# Nanobody mutations at the surface of a Flavobacteriales HPt domain

The target is an HPt domain-containing protein from Flavobacteriales, and the sequence used here may be just one domain of it. The binder is a 124-residue nanobody (VHH).

Target sequence: MVKTTYKHIDLNSLRENTFGNIPIEREIMHLFIDMVEDYIAILDKELPNKNWQELYDATHKIKPNVSMFGIYSLESIIVELENSFRNEENLERIEETAYVVLCAFKEIKEEVQLELNSMQNE

Starting nanobody: QVQLQESGGGLVQPGGSLRLSCAASGFTLSTYSTSWVRQAPGEGREWVSGITSIDDSEDYADSVKGRFTIARDNVKNTLYLLMDSLKSDDTAVYYCAKLNILDFVLSGGPLFSWGQGTQVTVSS

Predicted structure:
Amino acid sequence: MVKTTYKHIDLNSLRENTFGNIPIEREIMHLFIDMVEDYIAILDKELPNKNWQELYDATHKIKPNVSMFGIYSLESIIVELENSFRNEENLERIEETAYVVLCAFKEIKEEVQLELNSMQNE
Amino acid sequence: QVQLQESGGGLVQPGGSLRLSCAASGFTLSTYSTSWVRQAPGEGREWVSGITSIDDSEDYADSVKGRFTIARDNVKNTLYLLMDSLKSDDTAVYYCAKLNILDFVLSGGPLFSWGQGTQVTVSS
Repeated sequence: MVKTTYKHIDLNSLRENTFGNIPIEREIMHLFIDMVEDYIAILDKELPNKNWQELYDATHKIKPNVSMFGIYSLESIIVELENSFRNEENLERIEETAYVVLCAFKEIKEEVQLELNSMQNE
Repeated sequence: QVQLQESGGGLVQPGGSLRLSCAASGFTLSTYSTSWVRQAPGEGREWVSGITSIDDSEDYADSVKGRFTIARDNVKNTLYLLMDSLKSDDTAVYYCAKLNILDFVLSGGPLFSWGQGTQVTVSS
């Protein structure tokens, strides 16, 4: 088996919590992909409409998954974005920051899908 | 609140059979994924078998396939593990577990709610 090193995700914590149980990991990864798709859709829709509360709620909801999937590159940025939405601060940069997060989550979704595909072949 | 109470362990000879029971209270077994997990002396916990809540599909670790059967009685709200052809390697404390997958994913809470376990010893 080739161990895949990903750009964004680090699965060590998830693997410890699940005892390496493939069916449990698969169910968790499917739910995560659904949450990421919803988050991406909310960012795409609500940023142009400046619906700061909806954007805050969605960012707050996805934030625990950053730690859970070992996405260390997003830890500070997701907190910054969440605070900007909650406090309506840094508005001149908020779209740029959200776009960085959006692109990162699209890549993260692909990484998790790739891991899911490799688990089916094992 | 959520409680899981295992029973049915004991001492058995190699090749023997046992039935473990897990009485659940504080939740309905059929609405949650549930599992048996075991821990042998000096080792980490090993997932043994489970039933998913989505489609009631059953799954087994390779080490027990063909020898163990998981079952659920929704009237008694009880999970079973029927163990046949027991080997010395099956000696362990067996735990019943409720999976809290949504809570784990949404808020990072504990993935499992555990019972206290029942000892199975396979020895001549």

Numbering is sequential along each chain and follows no antibody scheme. The target site is mostly helical. It combines hydrophobic residues (Leu14, Pro23, Ile24, Ile28, Leu31, Met35, Pro64, Met68, Phe69) with polar ones (Asn17, Thr18, Glu27, Lys61, Asn65) and a loop made of Phe19, Gly20 and Asn21.

Every structure and binding effect described here is a computational prediction, with no measurement behind it. Mutations are all in the nanobody, and each mutant is compared with the parent sequence, meaning the best design up to that point.

## 1. Val105Leu

Val105Leu, in CDR3, leaves predicted affinity about the same. The valine rests against target Ile28, Leu31 and Met35 and makes a backbone hydrogen bond to Asn65. Leucine keeps all of these and also packs against Asn65. Elsewhere, binder Ser33 gains a hydrogen bond to target Glu27, while binder Leu102 loses target Leu31. The longer side chain seems to fit without net benefit, and valine stays.

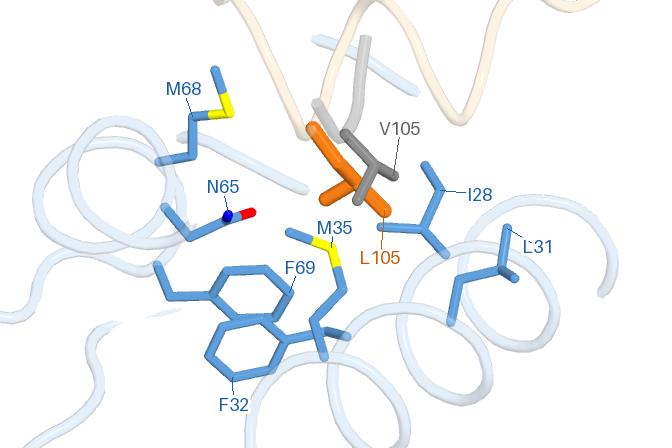
Val105Leu, with the old side chain in gray, the new one in orange and target residues, including Ile28, Leu31, Met35 and Asn65, in blue. These views use one predicted model apiece and draw its polar contacts as dashes; a bond that most other predictions lack is treated as absent in the text.

## 2. Phe104Val and Leu111Thr

The CDR3 pair Phe104Val and Leu111Thr ranks worse. In the parent sequence, Phe104 lies against target Leu14, Asn17, Ile28 and Met68, and Leu111 against target Thr18 and Ile28. The mutant cannot be placed reliably on the target. Shrinking both side chains probably removes too much hydrophobic cover around Ile28, though their effects cannot be separated.

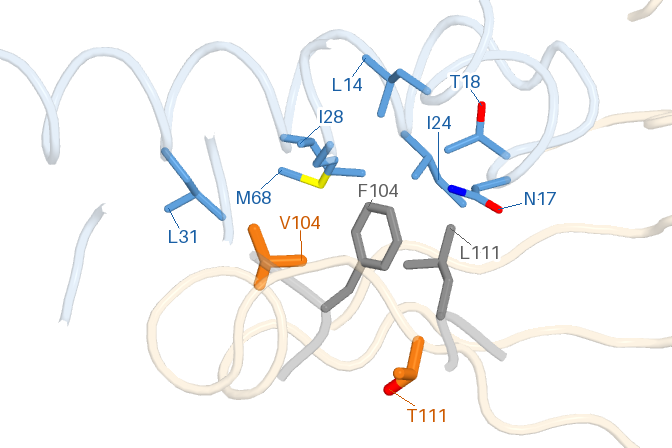
Phe104Val and Leu111Thr near target Leu14, Thr18, Ile28 and Met68.

## 3. Phe104Ala

With Phe104Ala, the ranking is essentially unchanged. Alanine gives up the ring's packing and only grazes target Met68. Meanwhile, binder Ile101 picks up target Ile28 and binder Val105 picks up Met68, so neighbors may compensate for the missing ring. The mutation is not kept.

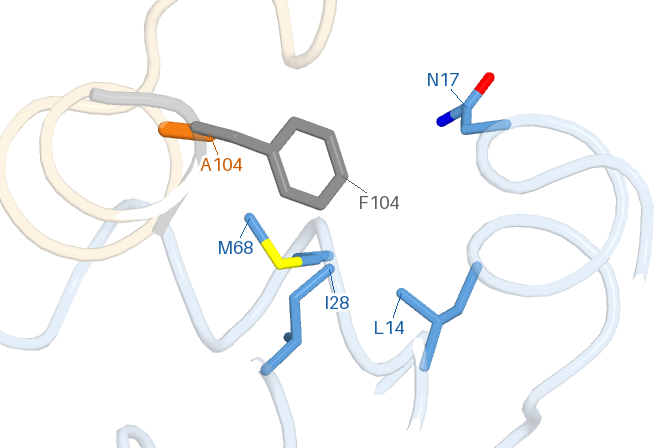
Phe104Ala with target Leu14, Asn17, Ile28 and Met68.

## 4. Phe104Tyr

Predicted affinity rises with Phe104Tyr. The ring still packs against target Ile28 and Met68, and although the contact with Leu14 goes, the residue now hydrogen bonds to Asn17. Tyrosine plausibly suits this spot because it offers a ring to the hydrophobic surface and a hydroxyl to the amide beside it. Tyr104 enters the parent sequence.

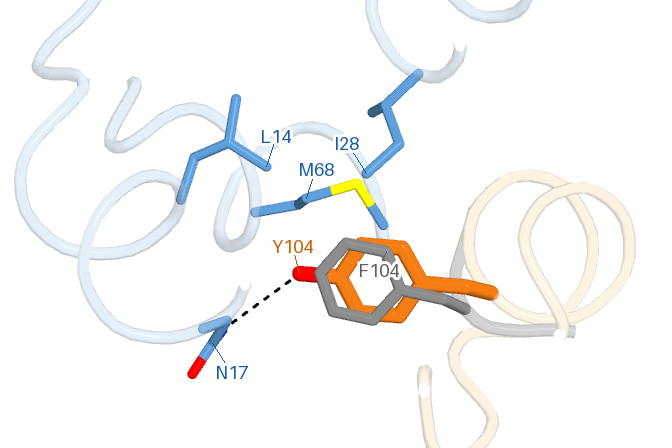
Phe104Tyr with target Leu14, Asn17, Ile28 and Met68.

## 5. Leu102Trp and Leu111Asn

Together, Leu102Trp and Leu111Asn are strongly disfavored by the calculation. Of these CDR3 leucines, Leu102 contacts target Leu31, and Leu111 contacts target Thr18 and Ile28. No dependable binding mode emerges for the mutant. Tryptophan may be too bulky, asparagine may be too polar for the surface of Ile28, or both.

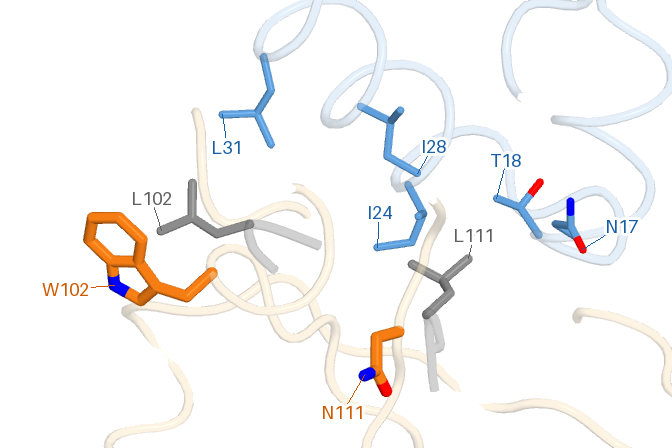
Leu102Trp and Leu111Asn near target Thr18, Ile24, Ile28 and Leu31.

## 6. Val105Asp

Val105Asp makes predicted affinity fall steeply. Valine sits on target Ile28 and Leu31, with its backbone bonded to Asn65, whereas the mutant's position on the target is uncertain. The likely cause is the cost of stripping water from a carboxylate and burying it among hydrocarbon side chains.

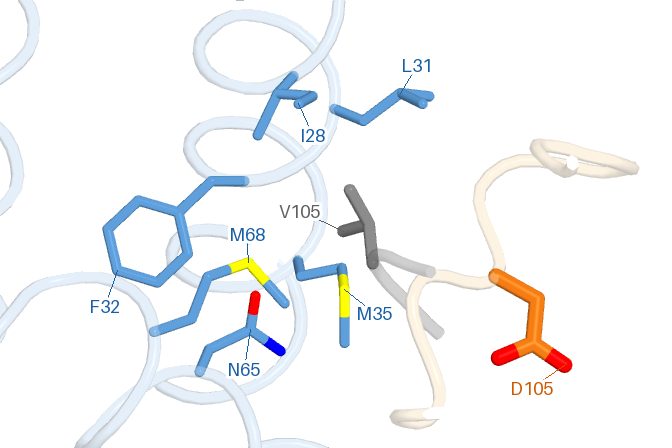
Val105Asp, laid onto the parent's pose, beside target Ile28, Leu31, Met35 and Asn65.

## 7. Ser33Asp and Val105Leu

The mutant carrying Ser33Asp and Val105Leu ranks level with the parent sequence. Ser33, in CDR1, has no stable target contact, and aspartate there brings a negative charge close to that of target Glu27. Leu105 trades target Ile28 for Met35, retaining Leu31 and the backbone bond to Asn65. Binder Leu106 and Leu111 gain target Lys61 and Asn17, respectively, while binder Leu102 loses Leu31. Gains and losses may cancel, and neither mutation is carried forward.

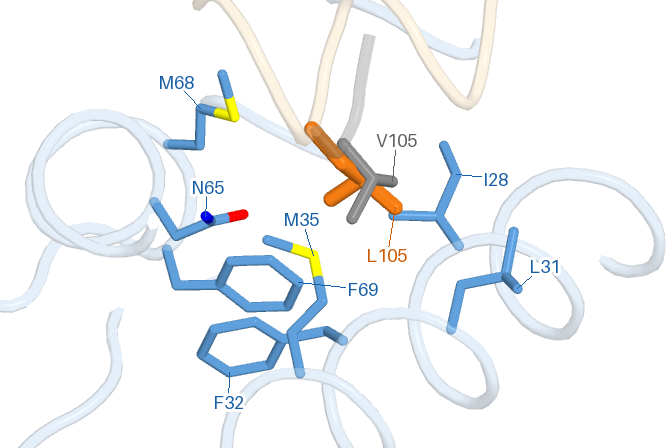
Val105Leu among target Ile28, Leu31, Met35, Asn65 and Met68.

## 8. Asp59Val and Leu111Tyr

Asp59Val with Leu111Tyr ranks far worse. Asp59, in CDR2, only brushes target Pro23, while Leu111 is packed against target Thr18 and Ile28. A rigid tyrosine ring might not fit the space that leucine fills. However, the modelled complex is too uncertain to show this, and Val59 may share the blame.

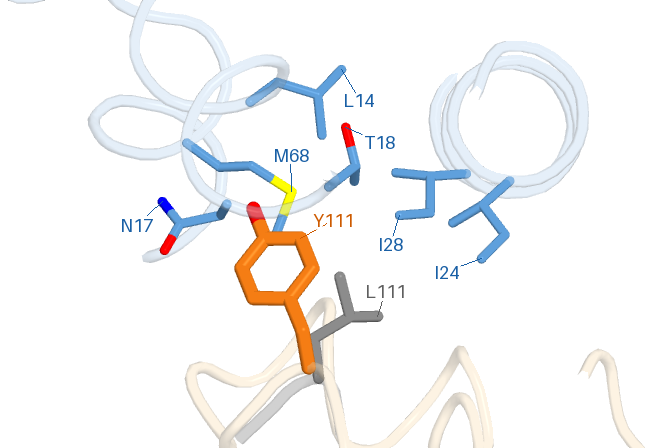
Leu111Tyr near target Asn17, Thr18, Ile24 and Ile28.

## 9. Tyr104Leu and Val105His

Combining Tyr104Leu and Val105His causes a large fall in predicted affinity. The mutant has no well-defined placement, so any explanation rests on the parent's contacts. Leucine cannot reproduce the tyrosine's hydrogen bond to target Asn17, and histidine would bring a polar ring to target Ile28 and Leu31. Either could be costly.

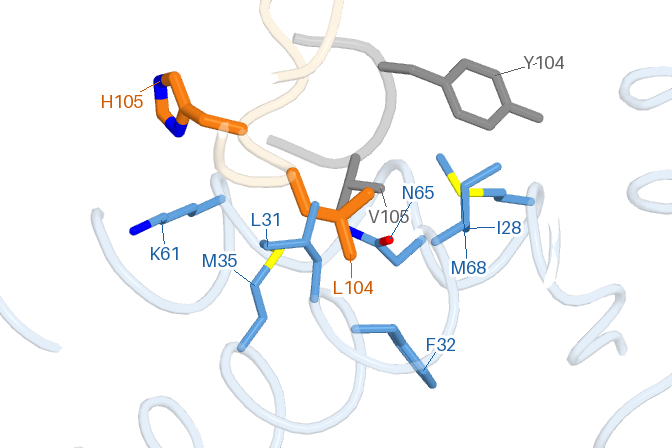
Tyr104Leu and Val105His, laid onto the parent's pose, with target Ile28, Leu31, Asn65 and Met68.

## 10. Val105Leu

Val105Leu alone, now on the Tyr104 parent sequence, is disfavored by the calculation. Leucine keeps target Leu31 and reaches Met35, but loses Ile28 and the backbone hydrogen bond to Asn65. Binder Asp59 and Leu106 gain packing on target Pro23 and Lys61, respectively. The missing bond may explain the decline, since it survives in mutants 1 and 7, which hold their rank. Valine stays.

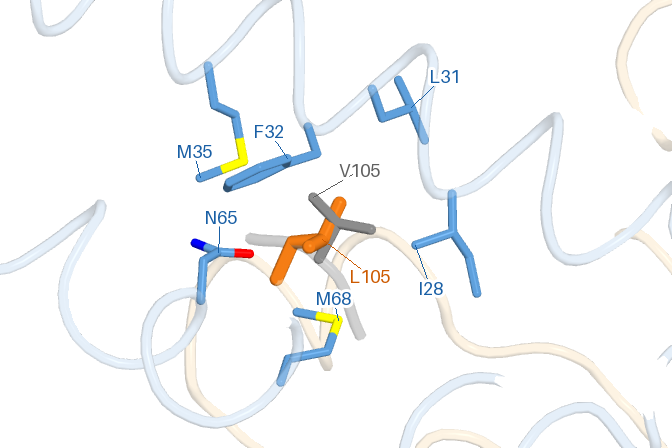
Val105Leu beside target Ile28, Leu31, Met35 and Asn65.

## 11. Tyr104Arg and Val105Ile

With Tyr104Arg and Val105Ile, the design ranks much worse, and its binding mode is unresolved. Isoleucine is a modest enlargement of the valine on target Ile28 and Leu31. Arginine replaces the ring on target Ile28 and Met68 with a flexible, charged chain. Chemistry makes arginine the likelier culprit, but neither mutation is tested alone.

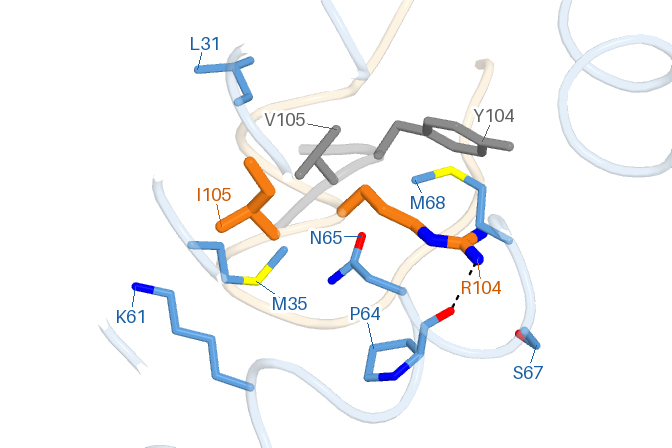
Tyr104Arg and Val105Ile with target Leu31, Met35, Lys61, Asn65 and Met68.

## 12. Tyr104Phe and Leu111Asp

The calculation heavily disfavors Tyr104Phe with Leu111Asp and finds no convincing complex. Returning to phenylalanine removes the hydroxyl that bonds to target Asn17, but the starting nanobody forms an interface without it. Asp111 is the only difference from that design, which suggests that a charge in place of the leucine on target Thr18 and Ile28 does much of the damage.

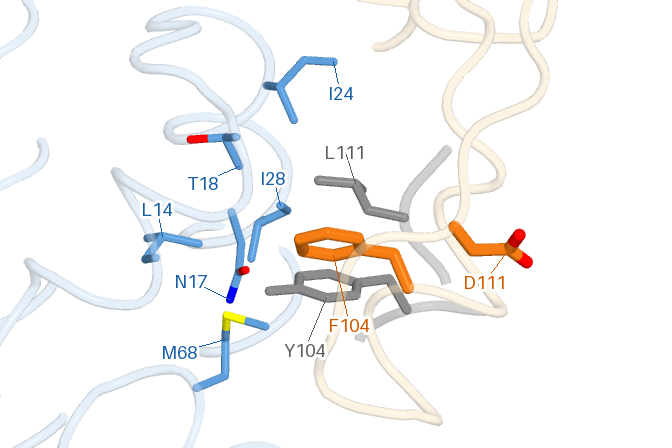
Tyr104Phe and Leu111Asp near target Asn17, Thr18, Ile28 and Met68.

## 13. Tyr104Phe and Val105Phe

Pairing Tyr104Phe with Val105Phe sends predicted affinity sharply down. Again the hydroxyl facing target Asn17 is gone and the placement is unreliable. This mutant differs from the starting nanobody only by Phe105. Being hydrophobic therefore seems insufficient at this position, where a ring may be too large or rigid to settle against target Ile28 and Leu31.

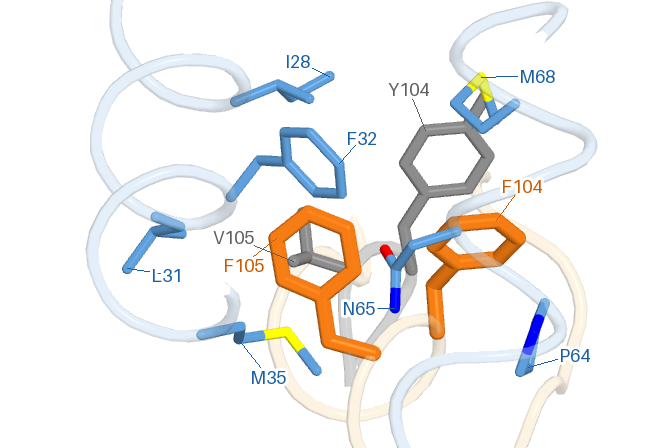
Tyr104Phe and Val105Phe with target Ile28, Leu31, Met35 and Met68.

## 14. Ser107Thr and Phe112Tyr

Ser107Thr and Phe112Tyr, both in CDR3, are together favored by the calculation. Ser107 has no lasting contact, and threonine only skims target Pro64. Tyr112 keeps the phenylalanine's packing on target Phe19 and adds hydrogen bonds to the target backbone at Asn17 and Thr18.

Nearby, binder Ser35 gains a hydrogen bond to target Asn21, and framework Trp47 bonds backbone to backbone with Phe19. Binder Asp59 gains target Pro23, while binder Leu111 loses Thr18. The contacts suggest that the new hydroxyl helps anchor the nanobody by the target loop, although a contribution from Thr107 cannot be excluded. Both mutations join the parent sequence.

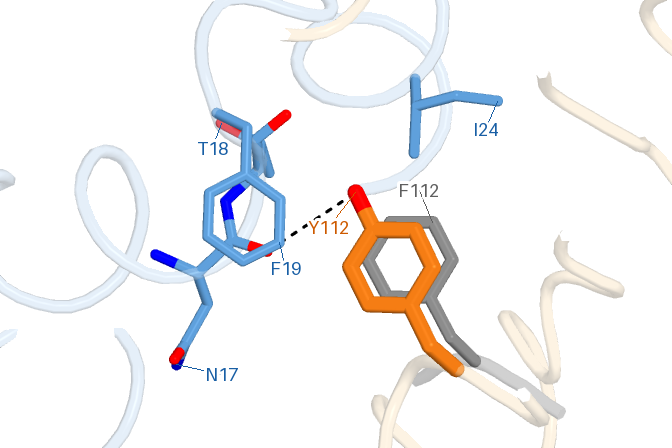
Phe112Tyr with target Asn17, Thr18, Phe19 and Ile24.

## 15. Thr52Arg and Val105Leu

Thr52Arg plus Val105Leu ranks better. In CDR2, Thr52 hardly reaches target Pro23 and Glu27, whereas the longer arginine lies against Pro23 and Ile24. Its modelled role is packing, with no salt bridge to Glu27 seen. Leu105 leaves target Ile28 but covers Leu31, Met35 and Met68, and the backbone bond to Asn65 holds.

Binder Tyr104 gains target Leu14, and binder Leu106 shifts from target Met35 to Lys61. Binder Ile101 loses target Glu27, and binder Tyr112 loses its bond to Asn17. Since Val105Leu alone is neutral or harmful in earlier backgrounds, the gain may come from Arg52, from the new context, or from the combination. Both mutations are kept.

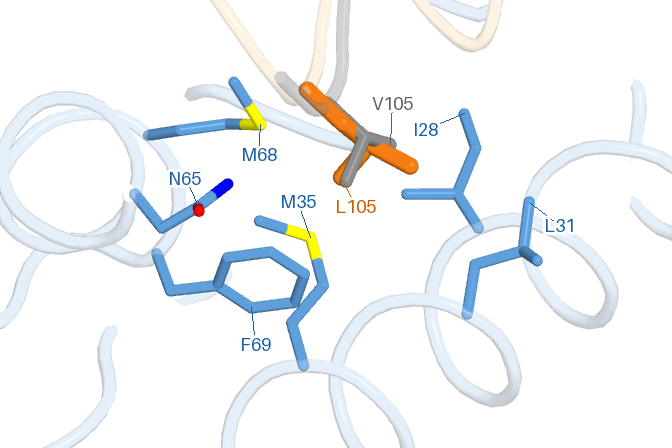
Val105Leu among target Leu31, Met35, Asn65 and Met68.

## 16. Arg52Ile and Leu106Asp

With Arg52Ile and Leu106Asp, predicted affinity falls a long way. Isoleucine retains target Pro23 but loses Ile24. In CDR3, Asp106 gives up the leucine's packing on target Lys61 and only lightly meets Pro64, forming no salt bridge with the lysine. Binder Ile101 regains target Glu27. Lost packing at either mutated position could account for the fall, and the parent sequence stands.

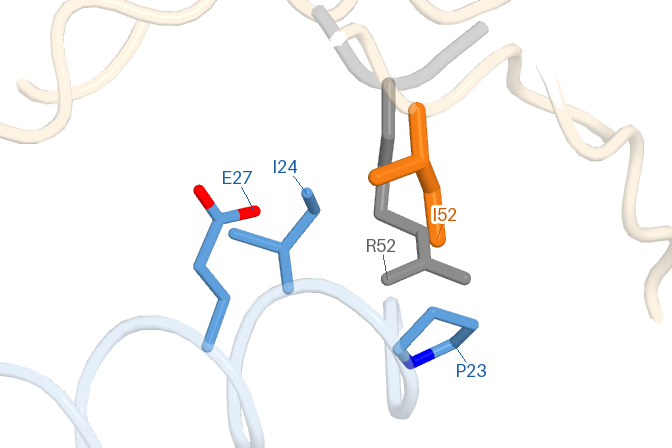
Arg52Ile with target Pro23, Ile24 and Glu27.

## The resulting design and what the target wants

Mutant 15 is the best design overall. It carries Thr52Arg, Phe104Tyr, Val105Leu, Ser107Thr and Phe112Tyr, ranks far better than the starting nanobody, and has a confidently predicted interface.

Final nanobody: QVQLQESGGGLVQPGGSLRLSCAASGFTLSTYSTSWVRQAPGEGREWVSGIRSIDDSEDYADSVKGRFTIARDNVKNTLYLLMDSLKSDDTAVYYCAKLNILDYLLTGGPLYSWGQGTQVTVSS

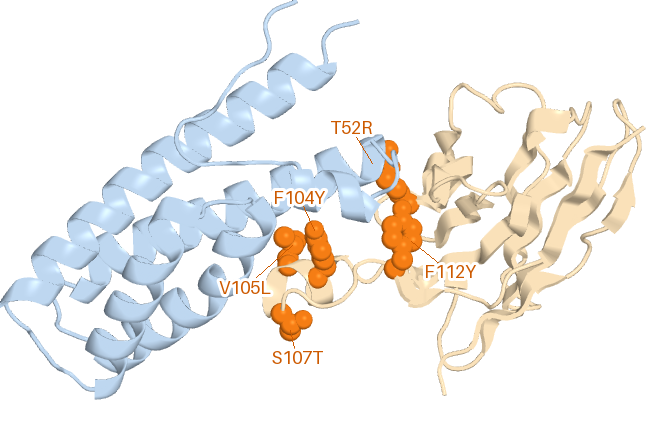
The final complex, with the target in pale blue, the nanobody in pale orange and the side chains that differ from the start as orange spheres.

The predictions favor a CDR3 that covers the target's hydrophobic helical surface with medium-sized aliphatic side chains. Binder position 105 suits valine or, depending on context, leucine, preferably with its backbone bonded to target Asn65. Leucine is the supported choice at 111, against target Thr18 and Ile28, and at 106, against target Lys61. Binder Leu99, Ile101 and the long chain of Arg52 cover target Ile24.

Where hydrophobic surface meets polar groups, the predictions favor tyrosine. Binder Tyr104 packs while bonding to target Asn17, and it is the only improvement traced to a single mutation. Binder Tyr112 similarly bonds to target Thr18 and Asn21 in the final model, while joining framework Arg45, Trp47 and Trp114 around target Phe19.

The clearest things to avoid are aspartate or phenylalanine at binder position 105 and aspartate at 111. Evidence from paired mutations also argues, less directly, against histidine at 105, threonine, asparagine or tyrosine at 111, valine, leucine or arginine at 104, and Ile52 combined with Asp106. Overall, the calculation prefers a snug, uncharged center with hydrogen bonds at its edges.